# Mutational analysis of a nanobody against Ppha_2415

The target is the UPF0235 protein Ppha_2415 from *Pelodictyon phaeoclathratiforme*.

Target sequence: MIELREKNGSAVFVVKAQPRSSKSRVCGLYNGGLKVNLKAAPVDDAANRECCELFSKLFRIPPSRVHILSGQSSRTKTVMVEGISSKAAALVLEPFG

Starting nanobody, numbered sequentially rather than by an antibody scheme: QVQLQESGGGLVQPGGSLRLSCAASGFTVDDYVMGWFRQAPGKEREFVAASYELAATPNYADSVKGRFTISTDNAKNTVYLQMNSLNSGDTAVYYCAAGLNAGRSWRSLRAYDYWGQGTQVTVSS

The two are predicted to dock like this:
């Protein structure tokens, strides 16, 4: 089960990034967070853009509404999806578990 | 106009293999959760397999795990179901389905908005 927080109506969750994958994809739930595959290395701005694009597609919101709140240079990133409640985010993310 | 067209069904002996195809038009398969369901005579339509471009791992019904493989060819906008080690319990009409990931389990009929007409698979000795 994913651990979701909510900040001003926006869901916040932890992402565990696995780099050097062939495609950006969700692997599943992992230790209360979401494990994802990314192509770029986690220290790279490209990985953060990839991550925002992945969740932009999943939640059907513009990439500018997906924020990396912390962990910009880390495999463990805190992600916020602007305007998506924690209840709504759970529905989108739970099918991956 | 969204359309799904299944093909590849037929008569096969136990232990045999078939590959089903589902050609999609009116949308790009990688934007949708793509599913295969089946319905045997007198039974409810049941989940077989689902895939989604943003998911690293497909979903399978327990009864088909290890025997069936779902895959996509984005260039042909087509989803496949490779069925191996077929047995009489696999006899059914197989349906292709597509739906947006919108908070419903991919194993549920309710996750899917578009359905093909079905292709018959018959396993008999």

None of these binders has been made or assayed, and all structures and effects on binding are predictions.

## CDR2 and the target's strand and helix

The first mutant introduces L54S and G103K into the starting nanobody, the initial reference. Binder L54 forms a backbone hydrogen bond with target V26 and rests against the target's helical L54, K57 and L58, while G103 grazes target L91 and V92. The modelled interface deteriorates sharply, leaving no reliable pose. Serine probably sacrifices hydrophobic contact, although the lysine may share the blame.

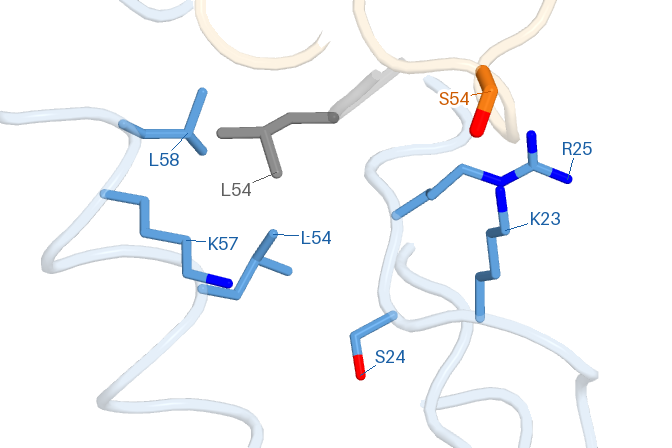
L54S overlaid on the reference pose, with the old side chain gray, the new one orange and target residues, including L54, K57 and L58, blue. These views use one predicted model apiece and draw its polar contacts as dashes; the description keeps to bonds found in a majority of the models.

L54I alters the same helix-facing leucine, alongside D31L at a CDR1 residue that brushes target R60. This mutant ranks far worse and cannot be placed with confidence. Isoleucine is also hydrophobic, so shape may matter at binder position 54, but its effect is inseparable from that of D31L.

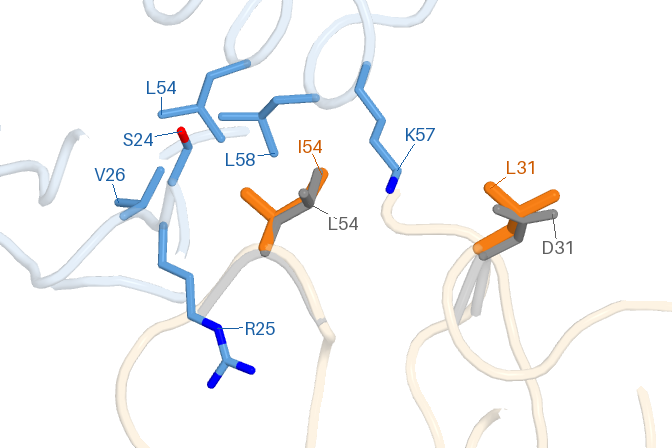
L54I and D31L, with target V26, L54, K57 and L58.

A55G removes a methyl group lying against target F96, and T57A shortens a residue with no stable partner. The predicted loss is large. No dependable pose emerges, perhaps because glycine both gives up a contact and loosens CDR2.

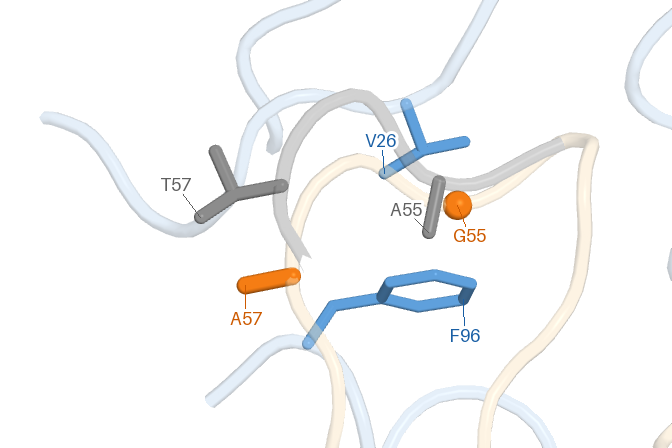
A55G and T57A, with target V26 and F96.

Y52R replaces a ring that meets target L58 and F96, while L54S again removes the leucine at the helix. The pair ranks far worse, and its placement is uncertain. Polar replacements plausibly suit this largely hydrophobic patch poorly.

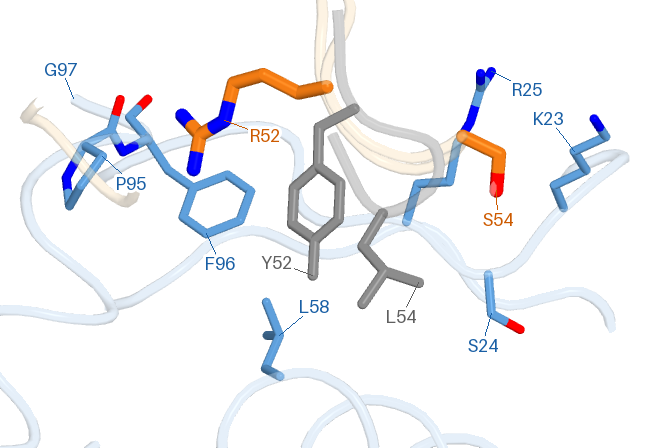
L54S and Y52R overlaid on the reference pose, near target R25, L58, P95 and F96.

L54Y enlarges the helix-facing residue, and G103V adds a side chain near target L91 and V92. The modelled interface deteriorates. In a shifted pose, Y54 keeps the bond to target V26 but loses L58, and V103 makes only glancing contacts. Binder Y52 and W106 both leave target F96, which new contacts elsewhere apparently fail to offset.

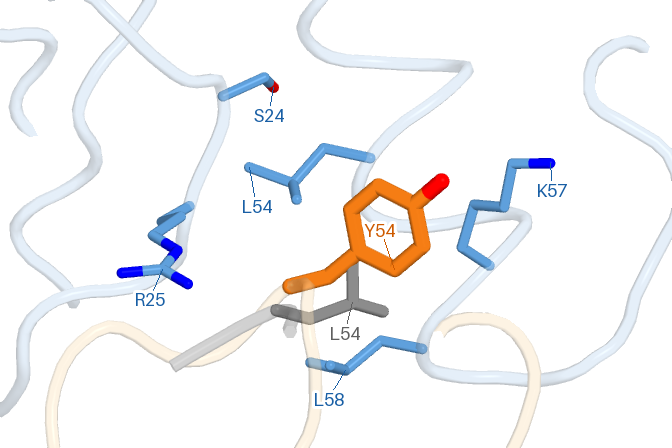
L54Y beside target L54, K57 and L58.

## The surface around target F59 and R60

G103Y and S105P change two CDR3 residues, the first skimming target L91 and V92 and the second lacking a lasting contact. The result is a predicted gain, and this mutant becomes the reference. The pose shifts, with Y103 lying against target F59, I84, A88 and V92 and hydrogen-bonding to the F59 backbone. Binder N59 gains a bond to target P95, while Y52 releases target F96 and N101 its bond to target V92. The tyrosine's hydrophobic contacts probably contribute most, although P105, which just reaches target E94, could stiffen the loop.

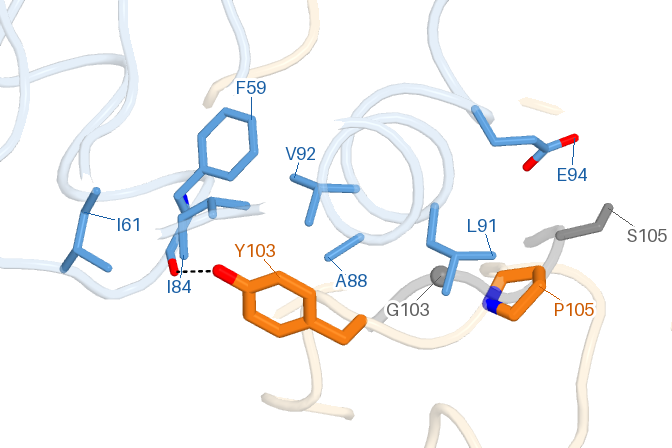
G103Y and S105P, with target F59, I84, A88, V92 and E94.

D31E lengthens a residue whose backbone now bonds to target R60, and A102V enlarges one that lightly touches target L58, R60, L91 and V92. The modelled interface improves, and both mutations are carried forward. E31 keeps the bond, V102 settles against target R60 and V92, and binder Y52 gains a hydrogen bond to R60. A closer fit from valine is a likely cause, though it is not isolated.

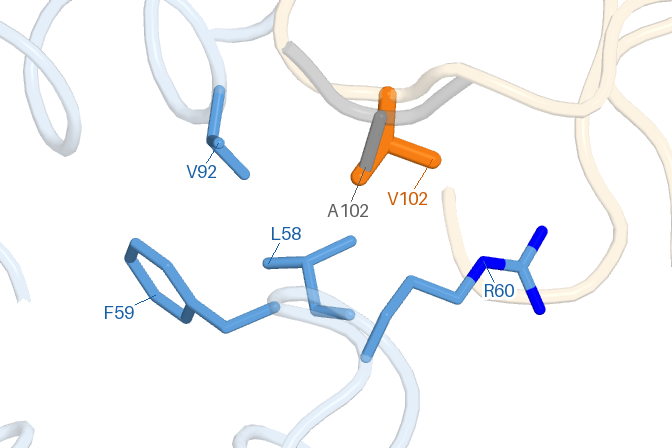
A102V among target L58, F59, R60 and V92.

A55S adds a hydroxyl beside target F96, and P105F replaces the proline at the edge of target E94. This combination ranks far worse. The contacts do not explain why: S55 still meets F96, F105 rests on E94, and binder T57 gains a bond to target C27.

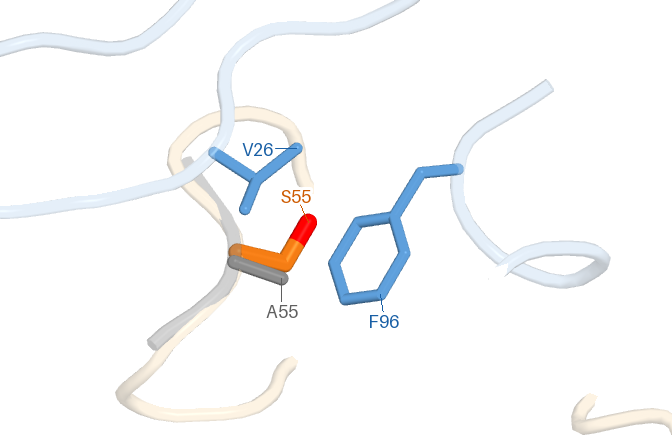
A55S with target V26 and F96.

Y103H alone replaces the tyrosine spanning target F59, I84, A88 and V92. A large predicted loss follows, with no trustworthy pose. Histidine is shorter and more polar, and probably cannot cover this patch while reaching the F59 backbone.

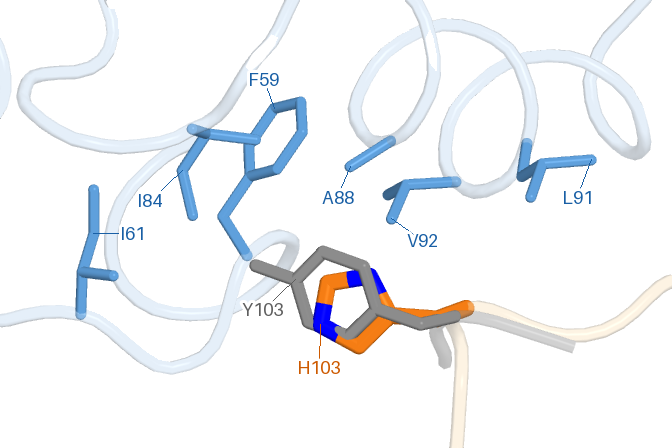
Y103H with target F59, I84, A88 and V92.

L54F puts a ring in place of the leucine at the target helix, and Y103L does the reverse beside target F59. The modelled interface deteriorates severely, and the binder has no well-defined placement. Hydrophobicity alone appears insufficient at one or both sites.

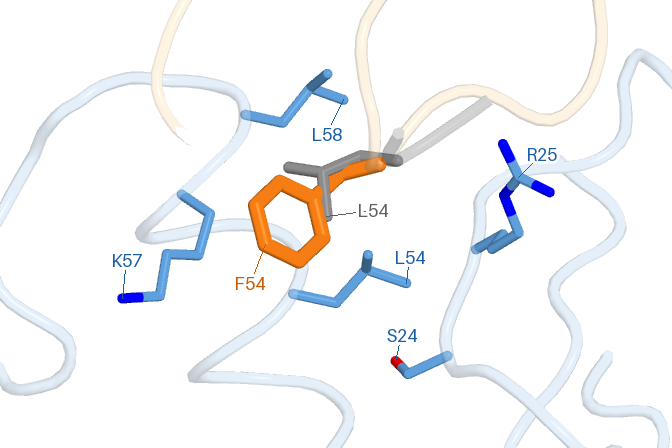
L54F beside target L54, K57 and L58.

## Between target V26, R60 and the P95 loop

E31W changes the residue whose backbone bonds to target R60, and A55Y enlarges the alanine against target F96. The ranking is essentially unchanged, so the reference stands. W31 keeps the bond and leans on R60. Y55 reaches target V26, L58 and P95 and forms hydrogen bonds with R25 and V92. Why these added contacts bring no net benefit is unclear.

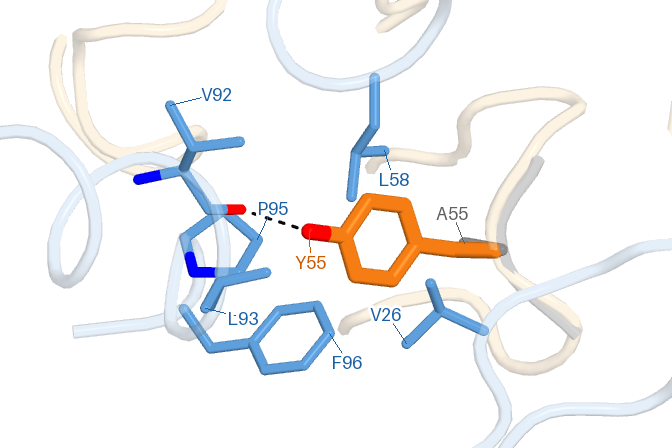
A55Y among target V26, L58, V92, P95 and F96.

V102R replaces the valine against target R60 and V92, while Y103G removes the ring beside target F59. The predicted loss is large. R102 finds no stable partner, G103 only skims target L91 and V92, and binder E31 and Y52 lose their bonds to R60. The vacated patch and repulsion between the arginines may both contribute.

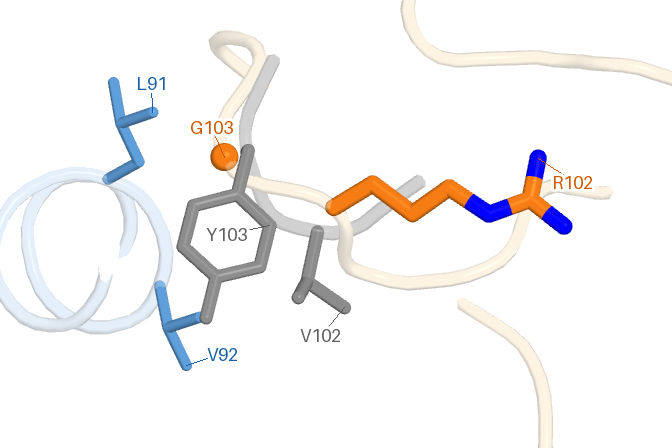
Y103G and V102R near target L91 and V92, with the reference overlaid on the new pose.

L54K, on its own, introduces a charge where binder leucine meets target L54, K57 and L58. It ranks far worse and yields no credible pose. Lysine would probably be costly to bury between the target's leucines, especially next to the positive K57.

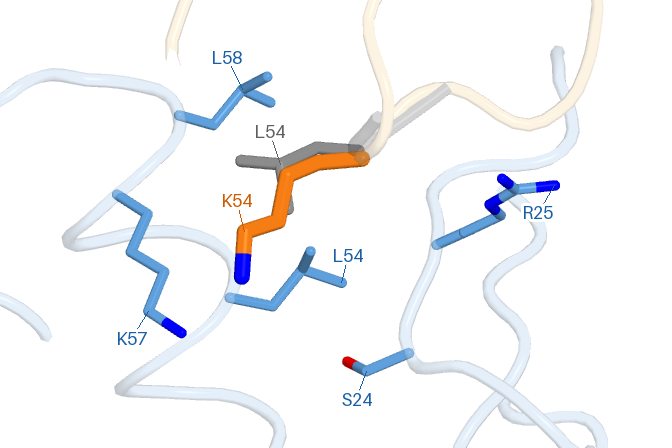
L54K overlaid on the reference pose, beside target L54, K57 and L58.

Y103Q substitutes a flexible amide for the ring covering target F59, I84, A88 and V92. The modelled interface deteriorates greatly, and the pose becomes uncertain. Glutamine can form hydrogen bonds, so tyrosine's reach and aromatic surface seem to matter.

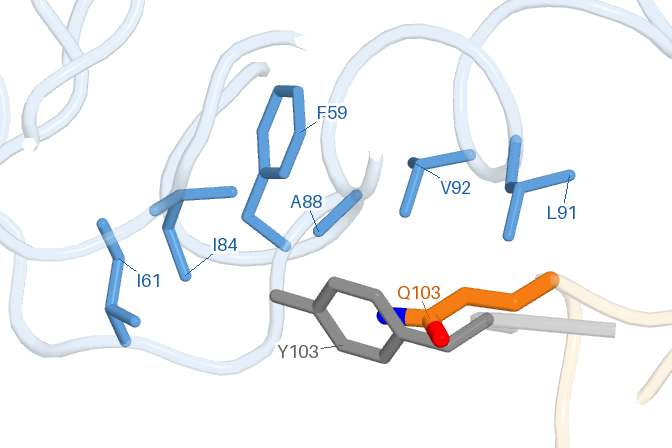
Y103Q with target F59, I84, A88 and V92.

A55F alone adds a phenyl ring to the alanine touching target F96. The mutant ranks better and becomes the reference. F55 nestles against target V26, L58 and P95, and its backbone bonds to target R25. Binder N59 now meets F96, and W106 forms a backbone hydrogen bond with P95. The ring probably fills hydrophobic space between strand, helix and loop. Tyrosine occupies the same space without a predicted gain, so either its hydroxyl or the accompanying E31W may carry a cost.

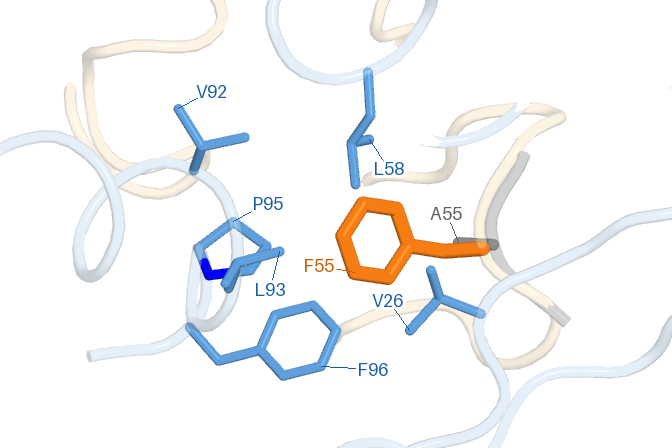
A55F among target V26, L58, V92, P95 and F96.

Y52W alters the ring that touches target L58 and bonds to R60, and F55M removes the ring between target V26, L58 and P95. Together they produce a large predicted loss. W52 retains L58 but loses the bond, M55 contacts only P95 and F96, and binder W106 loses part of its hold on that loop. Either mutation could be responsible.

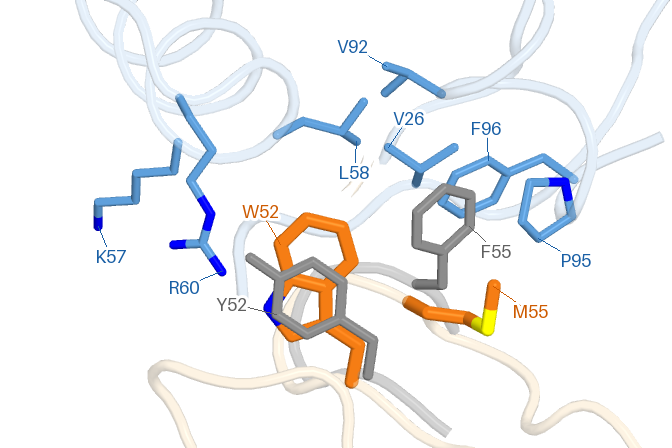
F55M and Y52W, with target V26, L58, R60, P95 and F96.

## The flanks at target R60 and C27

E31D restores aspartate where the binder backbone bonds to target R60, and L100G removes a side chain at the fringe of that arginine. The modelled interface holds level, and neither mutation is kept. Both contacts persist, suggesting that they depend little on these side chains.

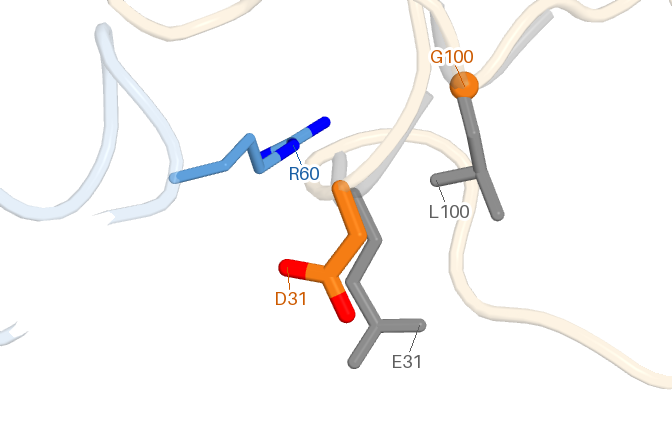
E31D and L100G beside target R60.

T57A trims a residue now in faint contact with target C27 and F96. It ranks about the same and is not retained. A57 has no persistent partner, so the threonine seems dispensable. This points to glycine as the problem in the earlier A55G and T57A pair, although the background differs.

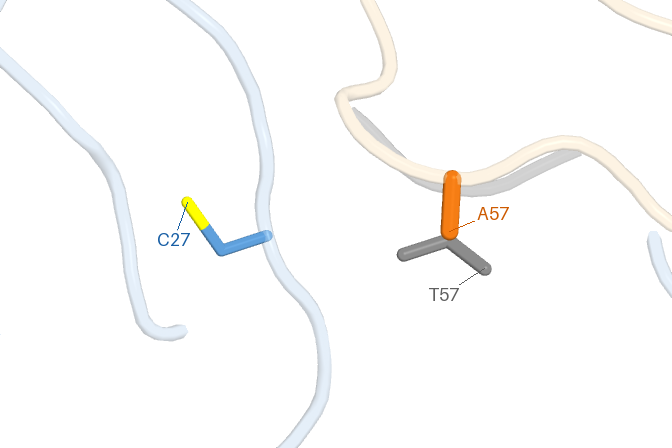
T57A near target C27.

E31R reverses a charge beside target R60, and Y52D removes the ring that meets target L58 and bonds to R60. The mutant ranks far worse. R31 preserves the backbone bond, but D52 disengages, and binder Y103 and W106 lose their packing against target F59 and F96, respectively. Removal of Y52 is the likelier cause, though repulsion between R31 and R60 may contribute.

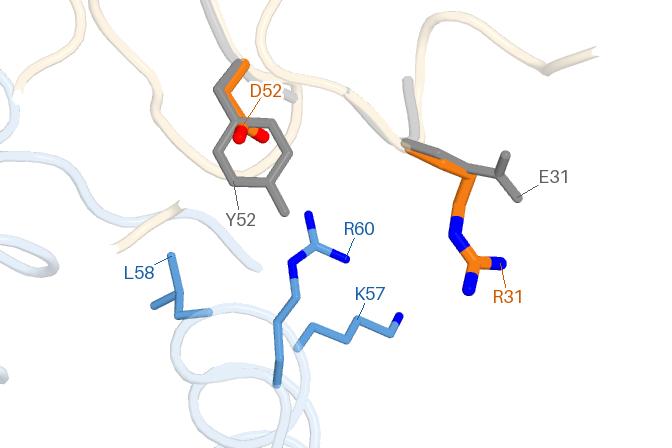
Y52D and E31R, with target K57, L58 and R60.

## The interface as a whole

The best design carries D31E, A55F, A102V, G103Y and S105P. It ranks far better than the starting nanobody, and its interface is predicted with confidence.

Final sequence: QVQLQESGGGLVQPGGSLRLSCAASGFTVDEYVMGWFRQAPGKEREFVAASYELFATPNYADSVKGRFTISTDNAKNTVYLQMNSLNSGDTAVYYCAAGLNVYRPWRSLRAYDYWGQGTQVTVSS

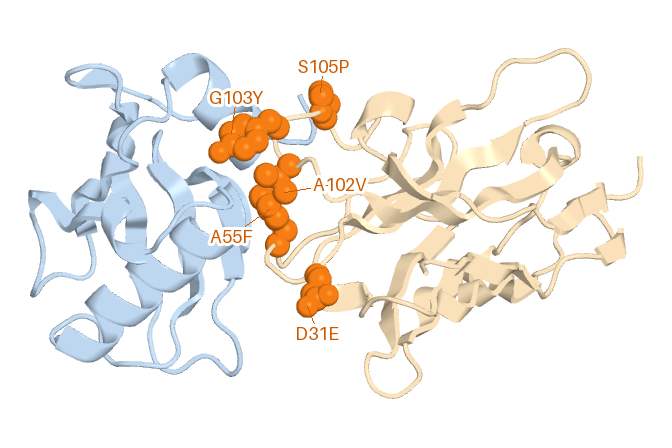
The final complex, with the target pale blue, the binder pale orange and side chains that differ from the start as orange spheres.

The predictions favor a CDR2 whose backbone pairs with target V26 through binder positions 54 and 56, with leucine at 54 facing the helix and phenylalanine at 55 bridging target V26, L58 and P95. In CDR3 they favor tyrosine at 103, which combines broad hydrophobic contact with a bond to the target F59 backbone. Tyrosine at 52 and a compact hydrophobic residue at 102 appear to suit the surface at target R60, though that evidence comes from paired mutations. Binder E53 forms a salt bridge with target K23, and W106 covers target P95 and F96, but neither is varied here.

Binder positions 31, 57 and 100 appear more tolerant. The predictions argue against lysine at 54 and histidine or glutamine at 103 and, less directly, against other replacements at 52, 54 and 103, or glycine and serine at 55. They favor side chains matched in shape to each hydrophobic patch, since added bulk or extra contacts alone do not ensure a predicted gain.